# DUF1877 family protein: how a nanobody covers its aromatic loop patch

## The surface under the binder

The nanobody covers a mostly uncharged, loop-rich patch on a DUF1877 family protein from Streptomycetaceae (the sequence may be a single domain of it). The patch is rich in aromatic side chains, glycine and proline, with an acidic residue towards one edge. Every structure and every binding effect described here was computed, and none has been measured. Both chains are numbered sequentially from their first residue.

Target sequence: MGMIGMYVRLRPAEFRRALREPEWARELANGLAEAEWAAPEAPSPPPSPPGAGAARCHSTDKAWHALSFLLDRIGFPVDAVHGDAAVPGASPWGYGPPRHLAPDRVAAAAEALAATPPDVLVDGVTARDLAAEDVYPAAVWQRGEPLEWVVDHYRELERFFRGAAREGDGMLVWIE

Starting nanobody: EVQLVESGGGLVQAGGSLRLSCVASGIDIDEVGMAWYRQPPGNERDWVATIFENVTMYADSVKGRFTVSRDNAKNTLYLQMNSLEPEDTATYYCWDGESNIWGQGTLVTVSS

This is the structural model for those sequences.
């Protein structure tokens, strides 16, 4: 149990509507998540369209804080973990309201992620460093867990943003 | 069964301070995400602050004025509210993110 980083990519018209109609956005996001994660026996996702990844929902699980710390450390140009701003008028979707990245910000993030190999992301950083900065989950870093599971989440996040950018999608992001 | 009991609400003048408490039973608050919400009269519940482990997060409207904390020995969540404004008038609720259980609420009224 814990604080889980969550994403949904929205087609441009859906994104614009979500900013006007946050309850509609919540229902859409819930429906997509149900379709993608509530049917584990379903066939594999359809073949990837251009832009990789067929899924419209993604989770960094508990890696979100470590990813945020690592990206901030290298001066990453877009907040791919927390988004730019809260969806106006939205109720909380857990530990706060959903935040958003417009399609051009998603594209910028995808470009920067593709240009940033995992070795650059974690260069010179150890679990001890994350523990010293009180990065969530504190117990993981205090016991010296290797960063590889965060790097795995980073690679998946890059693929997710790349797919979203290729379709011109916007993004909603929240902690649940 | 999880129970959350808020206290510490009351009437205070603008610029004043209050500290709210939420005593938990049936869970250990250091093992779950806990949050404060508030419901202004006639409005929906709004998120105020979250604490989980070493992470605290705040709604933009309360940053710099409110502080969430906990005392694990007393299994109690706190909300320190400083520089209170009339717009902070609301019933404040404690929330357990693990079980999705709410407290009964404590009313804060900020007079101008």

In the starting model, the centre of the patch was target Y95, touched by binder T50 from CDR2 and W95 from CDR3. Framework residues Y37 and W47 covered the neighbouring prolines, P92 and P97, with W47 also on G96. On one side, F52 in CDR2 lay against target G2 and M3, near the chain start. On the other, E53, N54 and V55 reached target W64, D134, Y136 and A138. This nanobody was the first reference. Each variant below was compared with the reference of the moment, which changed only where stated.

## CDR2 and CDR1 around Y95

The first variant carried the replacement F52→L in CDR2. It was inferior by the score, and the reference was kept. F52 had packed against target G2 and M3. L52 still reached M3 and picked up Y136, but lost G2. Leucine is greasy like phenylalanine but has no aromatic ring, and that loss probably mattered on this surface.

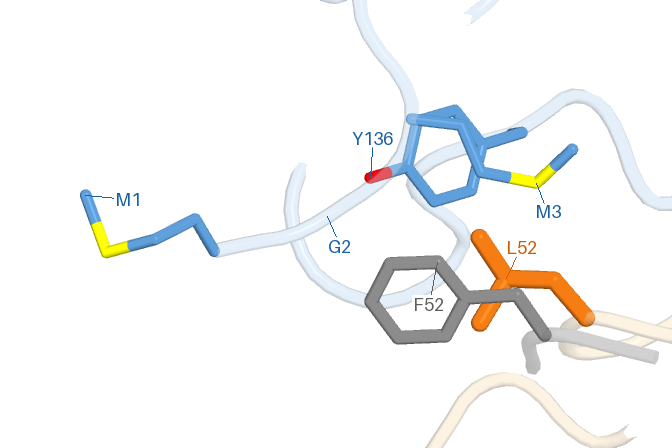
F52→L near target M1, G2, M3 and Y136, with the old side chain in gray, the new one in orange and the target's residues in blue. Each close-up shows one of several predicted models, with close polar atoms joined by dashes; the text counts only contacts that most of the models share.

Next came T50→R, in the middle of CDR2. This replacement was predicted to impair binding severely, so the reference stood. T50 had rested on target Y95. With arginine there, the model gave no pose reliable enough to read contacts from. A likely reason is that a long, charged side chain took the place of a small, neutral one at a crowded, largely uncharged spot.

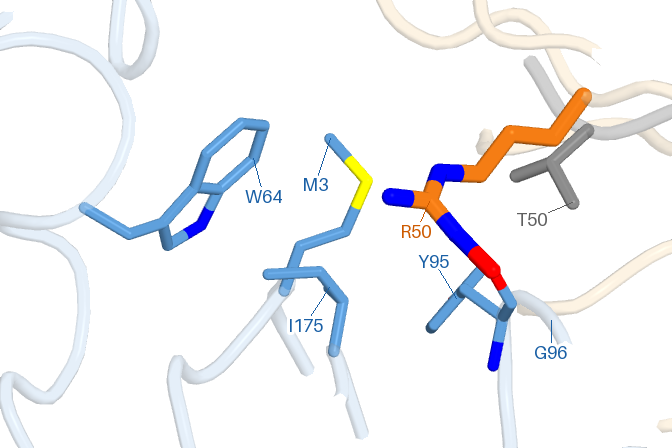
T50→R beside target M3, W64, Y95, G96 and I175.

The following variant had G33→L, in CDR1. It underperformed the reference in silico and was not carried forward. G33 had made only marginal contact with target Y95, whereas L33 packed firmly against it. Elsewhere, binder W95 lost its contact with target G94. The bulk of leucine may have cost more than its new contact returned.

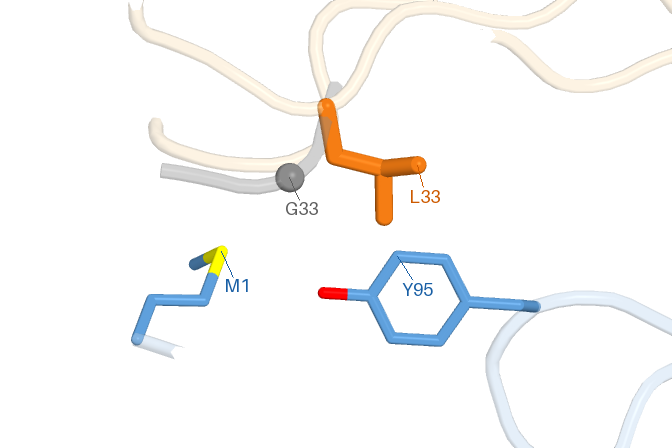
G33→L in CDR1, with target M1 and Y95.

## CDR3 and the rim of CDR2

In CDR3, the replacement was G97→P. By the score it was level with the reference, which remained in place. The glycine had only grazed target Y95, and P97 packed against it. The added contact was real in the model but brought no predicted gain, and the contacts do not show why.

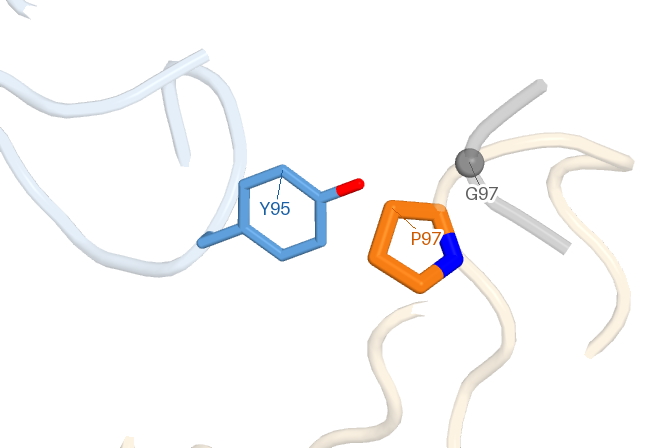
G97→P in CDR3, facing target Y95.

F52→Y returned to the CDR2 position near the target's chain start. The variant neither outperformed nor underperformed the reference, so nothing changed. Y52 kept the contacts with target G2 and M3, added Y95, and its side chain formed a hydrogen bond to the backbone of G2. Keeping the aromatic ring probably preserved what phenylalanine had offered, while the extra polar group added no visible benefit.

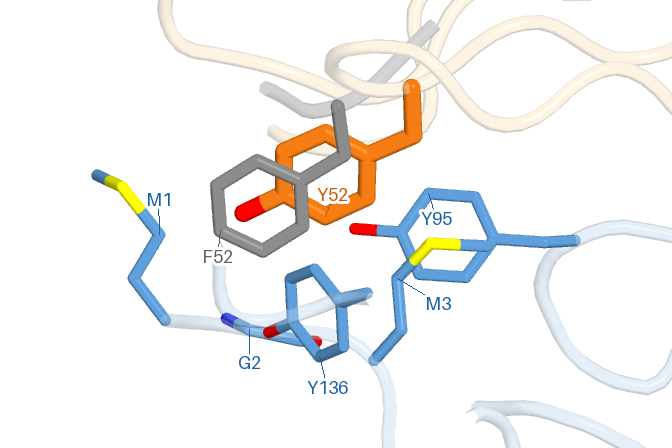
F52→Y with target M1, G2, M3, Y95 and Y136.

At the far rim of CDR2, N54→M was predicted to leave binding about unchanged, and the reference was retained. N54 had packed on target D134 and hydrogen-bonded to its backbone. M54 kept the packing but could not keep the hydrogen bond. The contact made by the longer methionine side chain may have offset that loss.

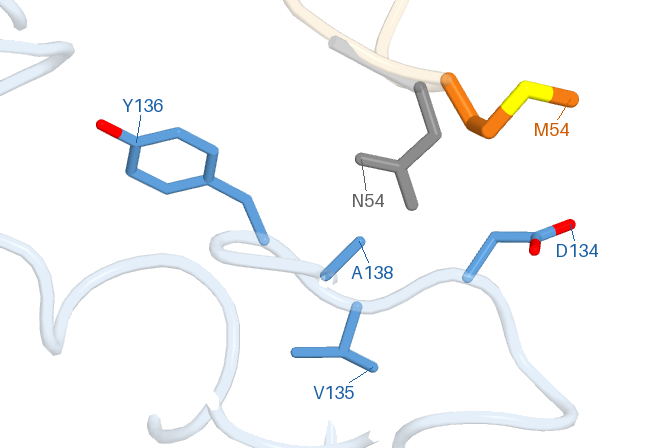
N54→M near target D134, V135, Y136 and A138.

The next variant brought G97→I into CDR3. It was superior by the score and became the new reference. Where the glycine had only brushed Y95, I97 packed on both G94 and Y95 of the target, and binder F52 also gained contact with M1. Isoleucine is larger and more hydrophobic than glycine, which plausibly suits the exposed ring of Y95. Proline at this position had touched Y95 too, but not G94.

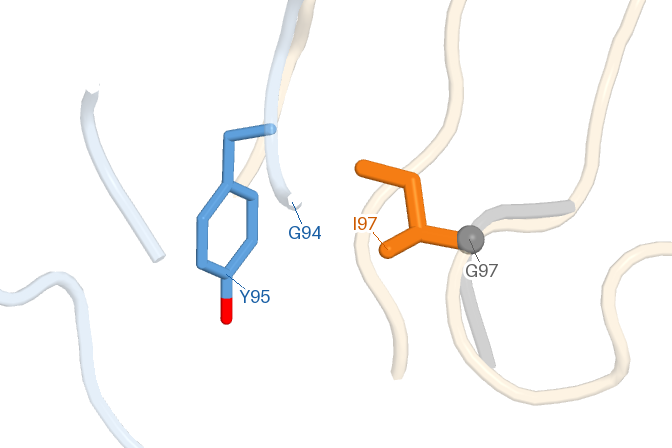
G97→I with target G94 and Y95, the old binder laid onto the new pose.

## Where CDR2 and CDR1 meet the target's first residues

With I97 in place, the replacement F52→H was modelled. It performed on a par with the reference and was not adopted. F52 had by then been packing on target M1, G2, M3 and Y95. H52 kept M3 and Y95, and its side chain hydrogen-bonded to the backbone of M1. Around it, W47 gained P92 and M57 gained I175, while binder E98 lost M1. Histidine is aromatic but more polar than phenylalanine, so hydrophobic contact may have been traded for the hydrogen bond.

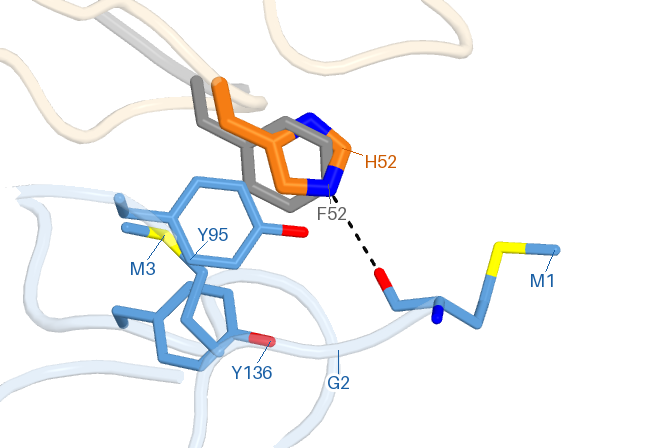
F52→H with target M1, G2, M3, Y95 and Y136.

G33→P then changed the CDR1 position again. This variant outperformed the reference in silico and replaced it. P33 packed on target M1 and Y95, where the glycine had barely met Y95. W47 gained P92, M57 gained I175, and the side chain of D60 formed a hydrogen bond to the backbone of A86. F52 lost G2 and I97 lost Y95. Proline is hydrophobic yet more compact than leucine, which may be why it was tolerated here when leucine was not.

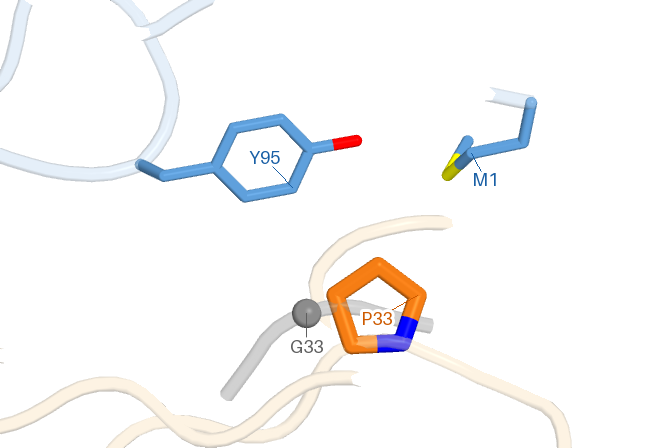
G33→P in CDR1, with target M1 and Y95.

## The length of CDR2

On this reference, now carrying P33 and I97, V55→A was inferior by the score and was set aside. A55 touched the same target residues as V55 had: M3, W64 and Y136. N54 gained contacts with A138 and F52 regained G2, but P33 and E98 both lost M1. The smaller alanine probably filled less of the space between those target side chains, even though the list of neighbours was unchanged.

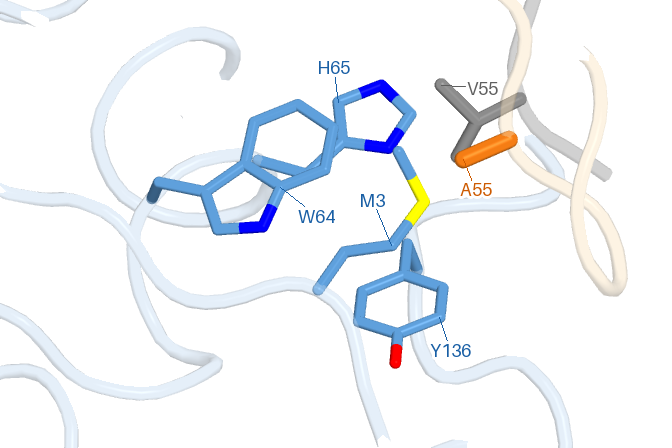
V55→A among target M3, W64, H65 and Y136.

F52→T came next. It was predicted to impair binding severely, and the reference stayed. F52 had packed on target M1, M3 and Y95, and with threonine the model no longer settled on a trustworthy pose. Threonine is small and has no ring, so it probably could not replace the broad hydrophobic contact of phenylalanine.

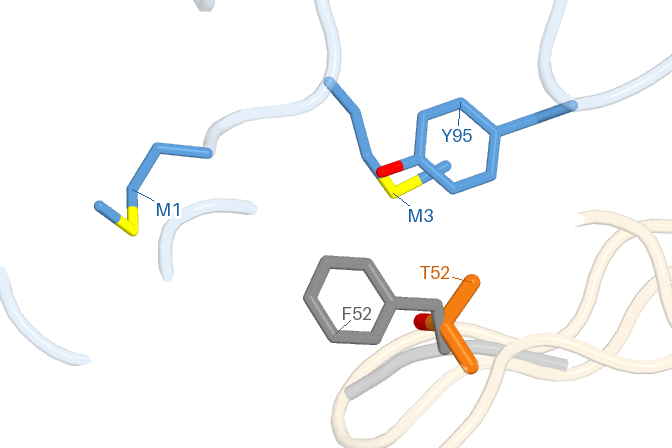
F52→T beside target M1, M3 and Y95.

Position 50 was then changed by T50→I, which fell far below the reference by the score and was dropped. In this reference, the side chain of T50 both packed on target Y95 and hydrogen-bonded to its backbone. I50 kept the packing but had no polar group with which to make the bond. W47 also lost P92, and M57 lost I175. The missing hydrogen bond is a reasonable explanation, though the wider loss of contacts may have contributed.

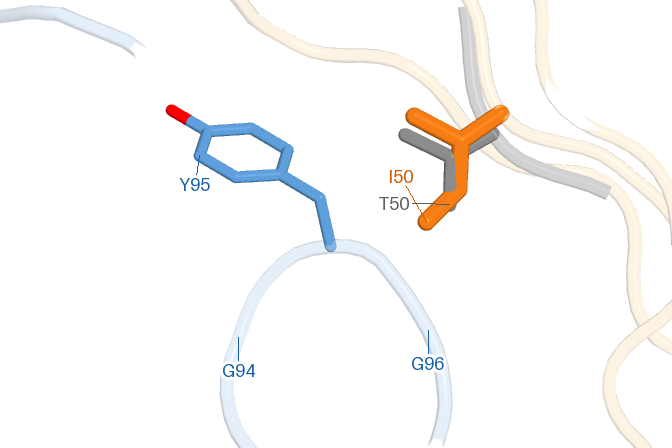
T50→I with target G94, Y95 and G96.

N54→A, at the rim, underperformed the reference in silico and was not kept. N54 had hydrogen-bonded to both the backbone and the side chain of target D134 while packing on it. A54 retained only packing. Some neighbours gained contacts, but P33 lost M1, and F52 lost both M1 and Y95. Alanine is short as well as nonpolar, so it offered neither the hydrogen bonds of asparagine nor the reach of methionine.

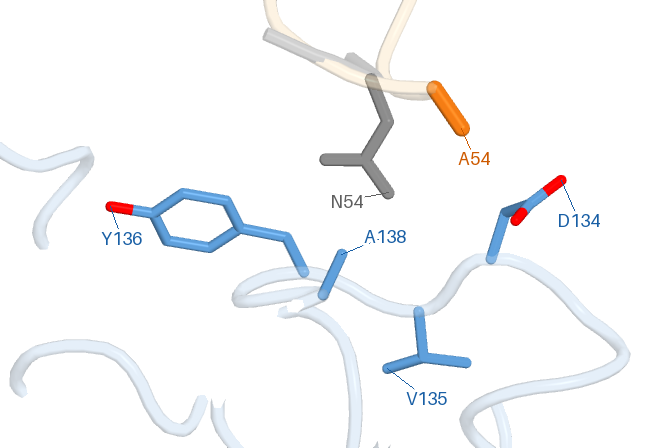
N54→A near target D134, V135, Y136 and A138.

T50→R was then repeated, this time on the reference with P33 and I97. Again the variant was predicted to bind far worse, and the reference was unchanged. The contacts of T50 with Y95, hydrogen bond included, gave way to a model without a dependable pose. The same replacement had the same effect in both backgrounds, which fits the idea that a large, charged side chain is unsuited to this spot.

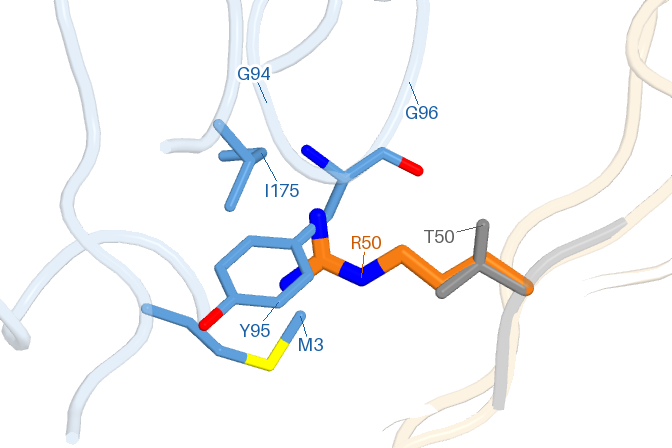
T50→R with target M3, G94, Y95, G96 and I175, the variant laid onto the earlier design's pose.

## CDR2 above M1 and Y136

F52→H was also repeated in the newer background. Here it was superior by the score and became the reference. H52 kept its packing on target M3 and Y95, and its side chain hydrogen-bonded to the backbone of M1, where F52 had only packed. The same bond had appeared before P33 was present, without a predicted gain, so it cannot be the whole explanation. The benefit seems to depend on the surroundings, P33 included, but the contacts do not show how.

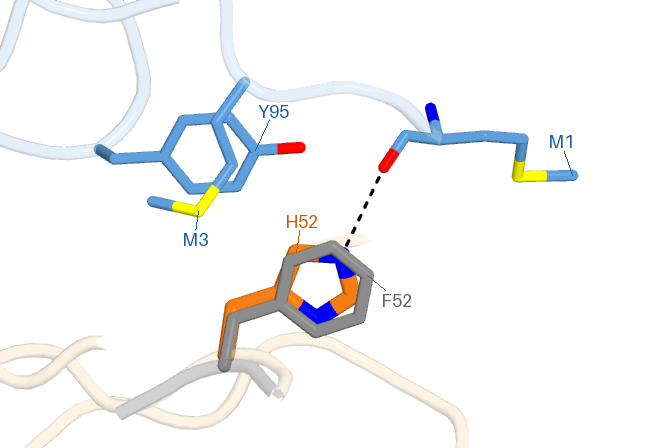
F52→H with target M1, M3 and Y95.

One position along, E53→K was predicted to impair binding severely, and the reference held. E53 had made only slight contact with target M1 and Y136, while K53 packed more firmly on Y136. Contacts alone therefore do not explain the result. The replacement reversed the side chain's charge, which may have been unfavourable here, but that remains a guess.

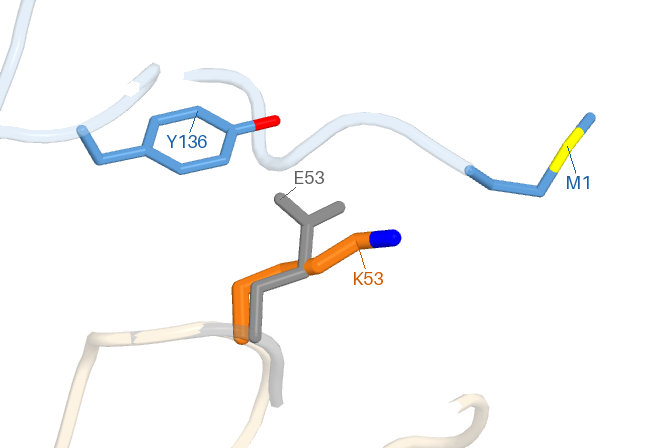
E53→K near target M1 and Y136.

## The resulting interface

The best design overall was the reference carrying G97→I, G33→P and F52→H. It was far superior to the starting nanobody by the score, and its interface was modelled with confidence.

Final nanobody: EVQLVESGGGLVQAGGSLRLSCVASGIDIDEVPMAWYRQPPGNERDWVATIHENVTMYADSVKGRFTVSRDNAKNTLYLQMNSLEPEDTATYYCWDIESNIWGQGTLVTVSS

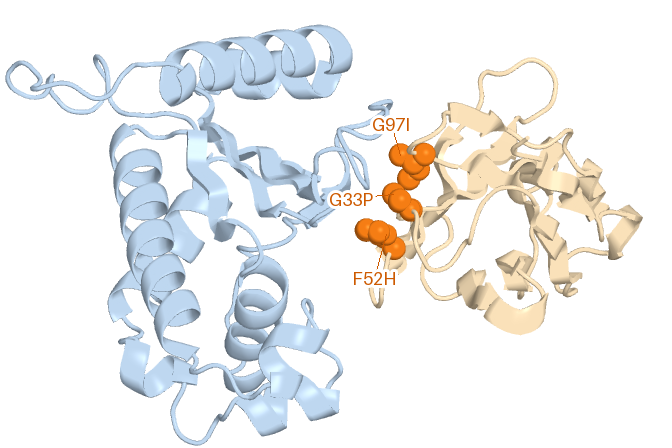
The whole final complex, with the target in pale blue, the binder in pale orange and the side chains that differ from the start as orange spheres.

## What this target wants from a binder

The predictions favored a binder built around target Y95. Position 50 was the strictest place tested. It called for a small side chain that can hydrogen-bond, as threonine does to the backbone of Y95. Isoleucine and arginine both scored far worse, so greasy replacements and large charged ones are best avoided.

Position 52 favored an aromatic ring near M1, M3 and Y95. Phenylalanine and tyrosine were equivalent, and histidine was equal or better depending on the background. Leucine was worse and threonine much worse. A hydrogen bond from this position was no guarantee of a gain.

At position 33, compact proline was favored over glycine, and leucine was disfavored, so contact with Y95 was not enough by itself. At position 97, isoleucine was preferred, while proline did no better than glycine.

Towards the rim, position 55 favored valine over alanine against M3, W64 and Y136. Position 54 needed some reach towards D134. Asparagine and methionine scored alike in the early background and alanine lost ground in a later one, so the hydrogen bonds there may help without being strictly required. At position 53, glutamate was strongly preferred to lysine, for reasons the contacts leave open.

W47 on P92, G96 and P97, M57 on Y95 and I175, and D60 with the backbone of A86 and a salt bridge to R99 complete the final interface. None of these three was varied, so their importance is inferred from the model alone.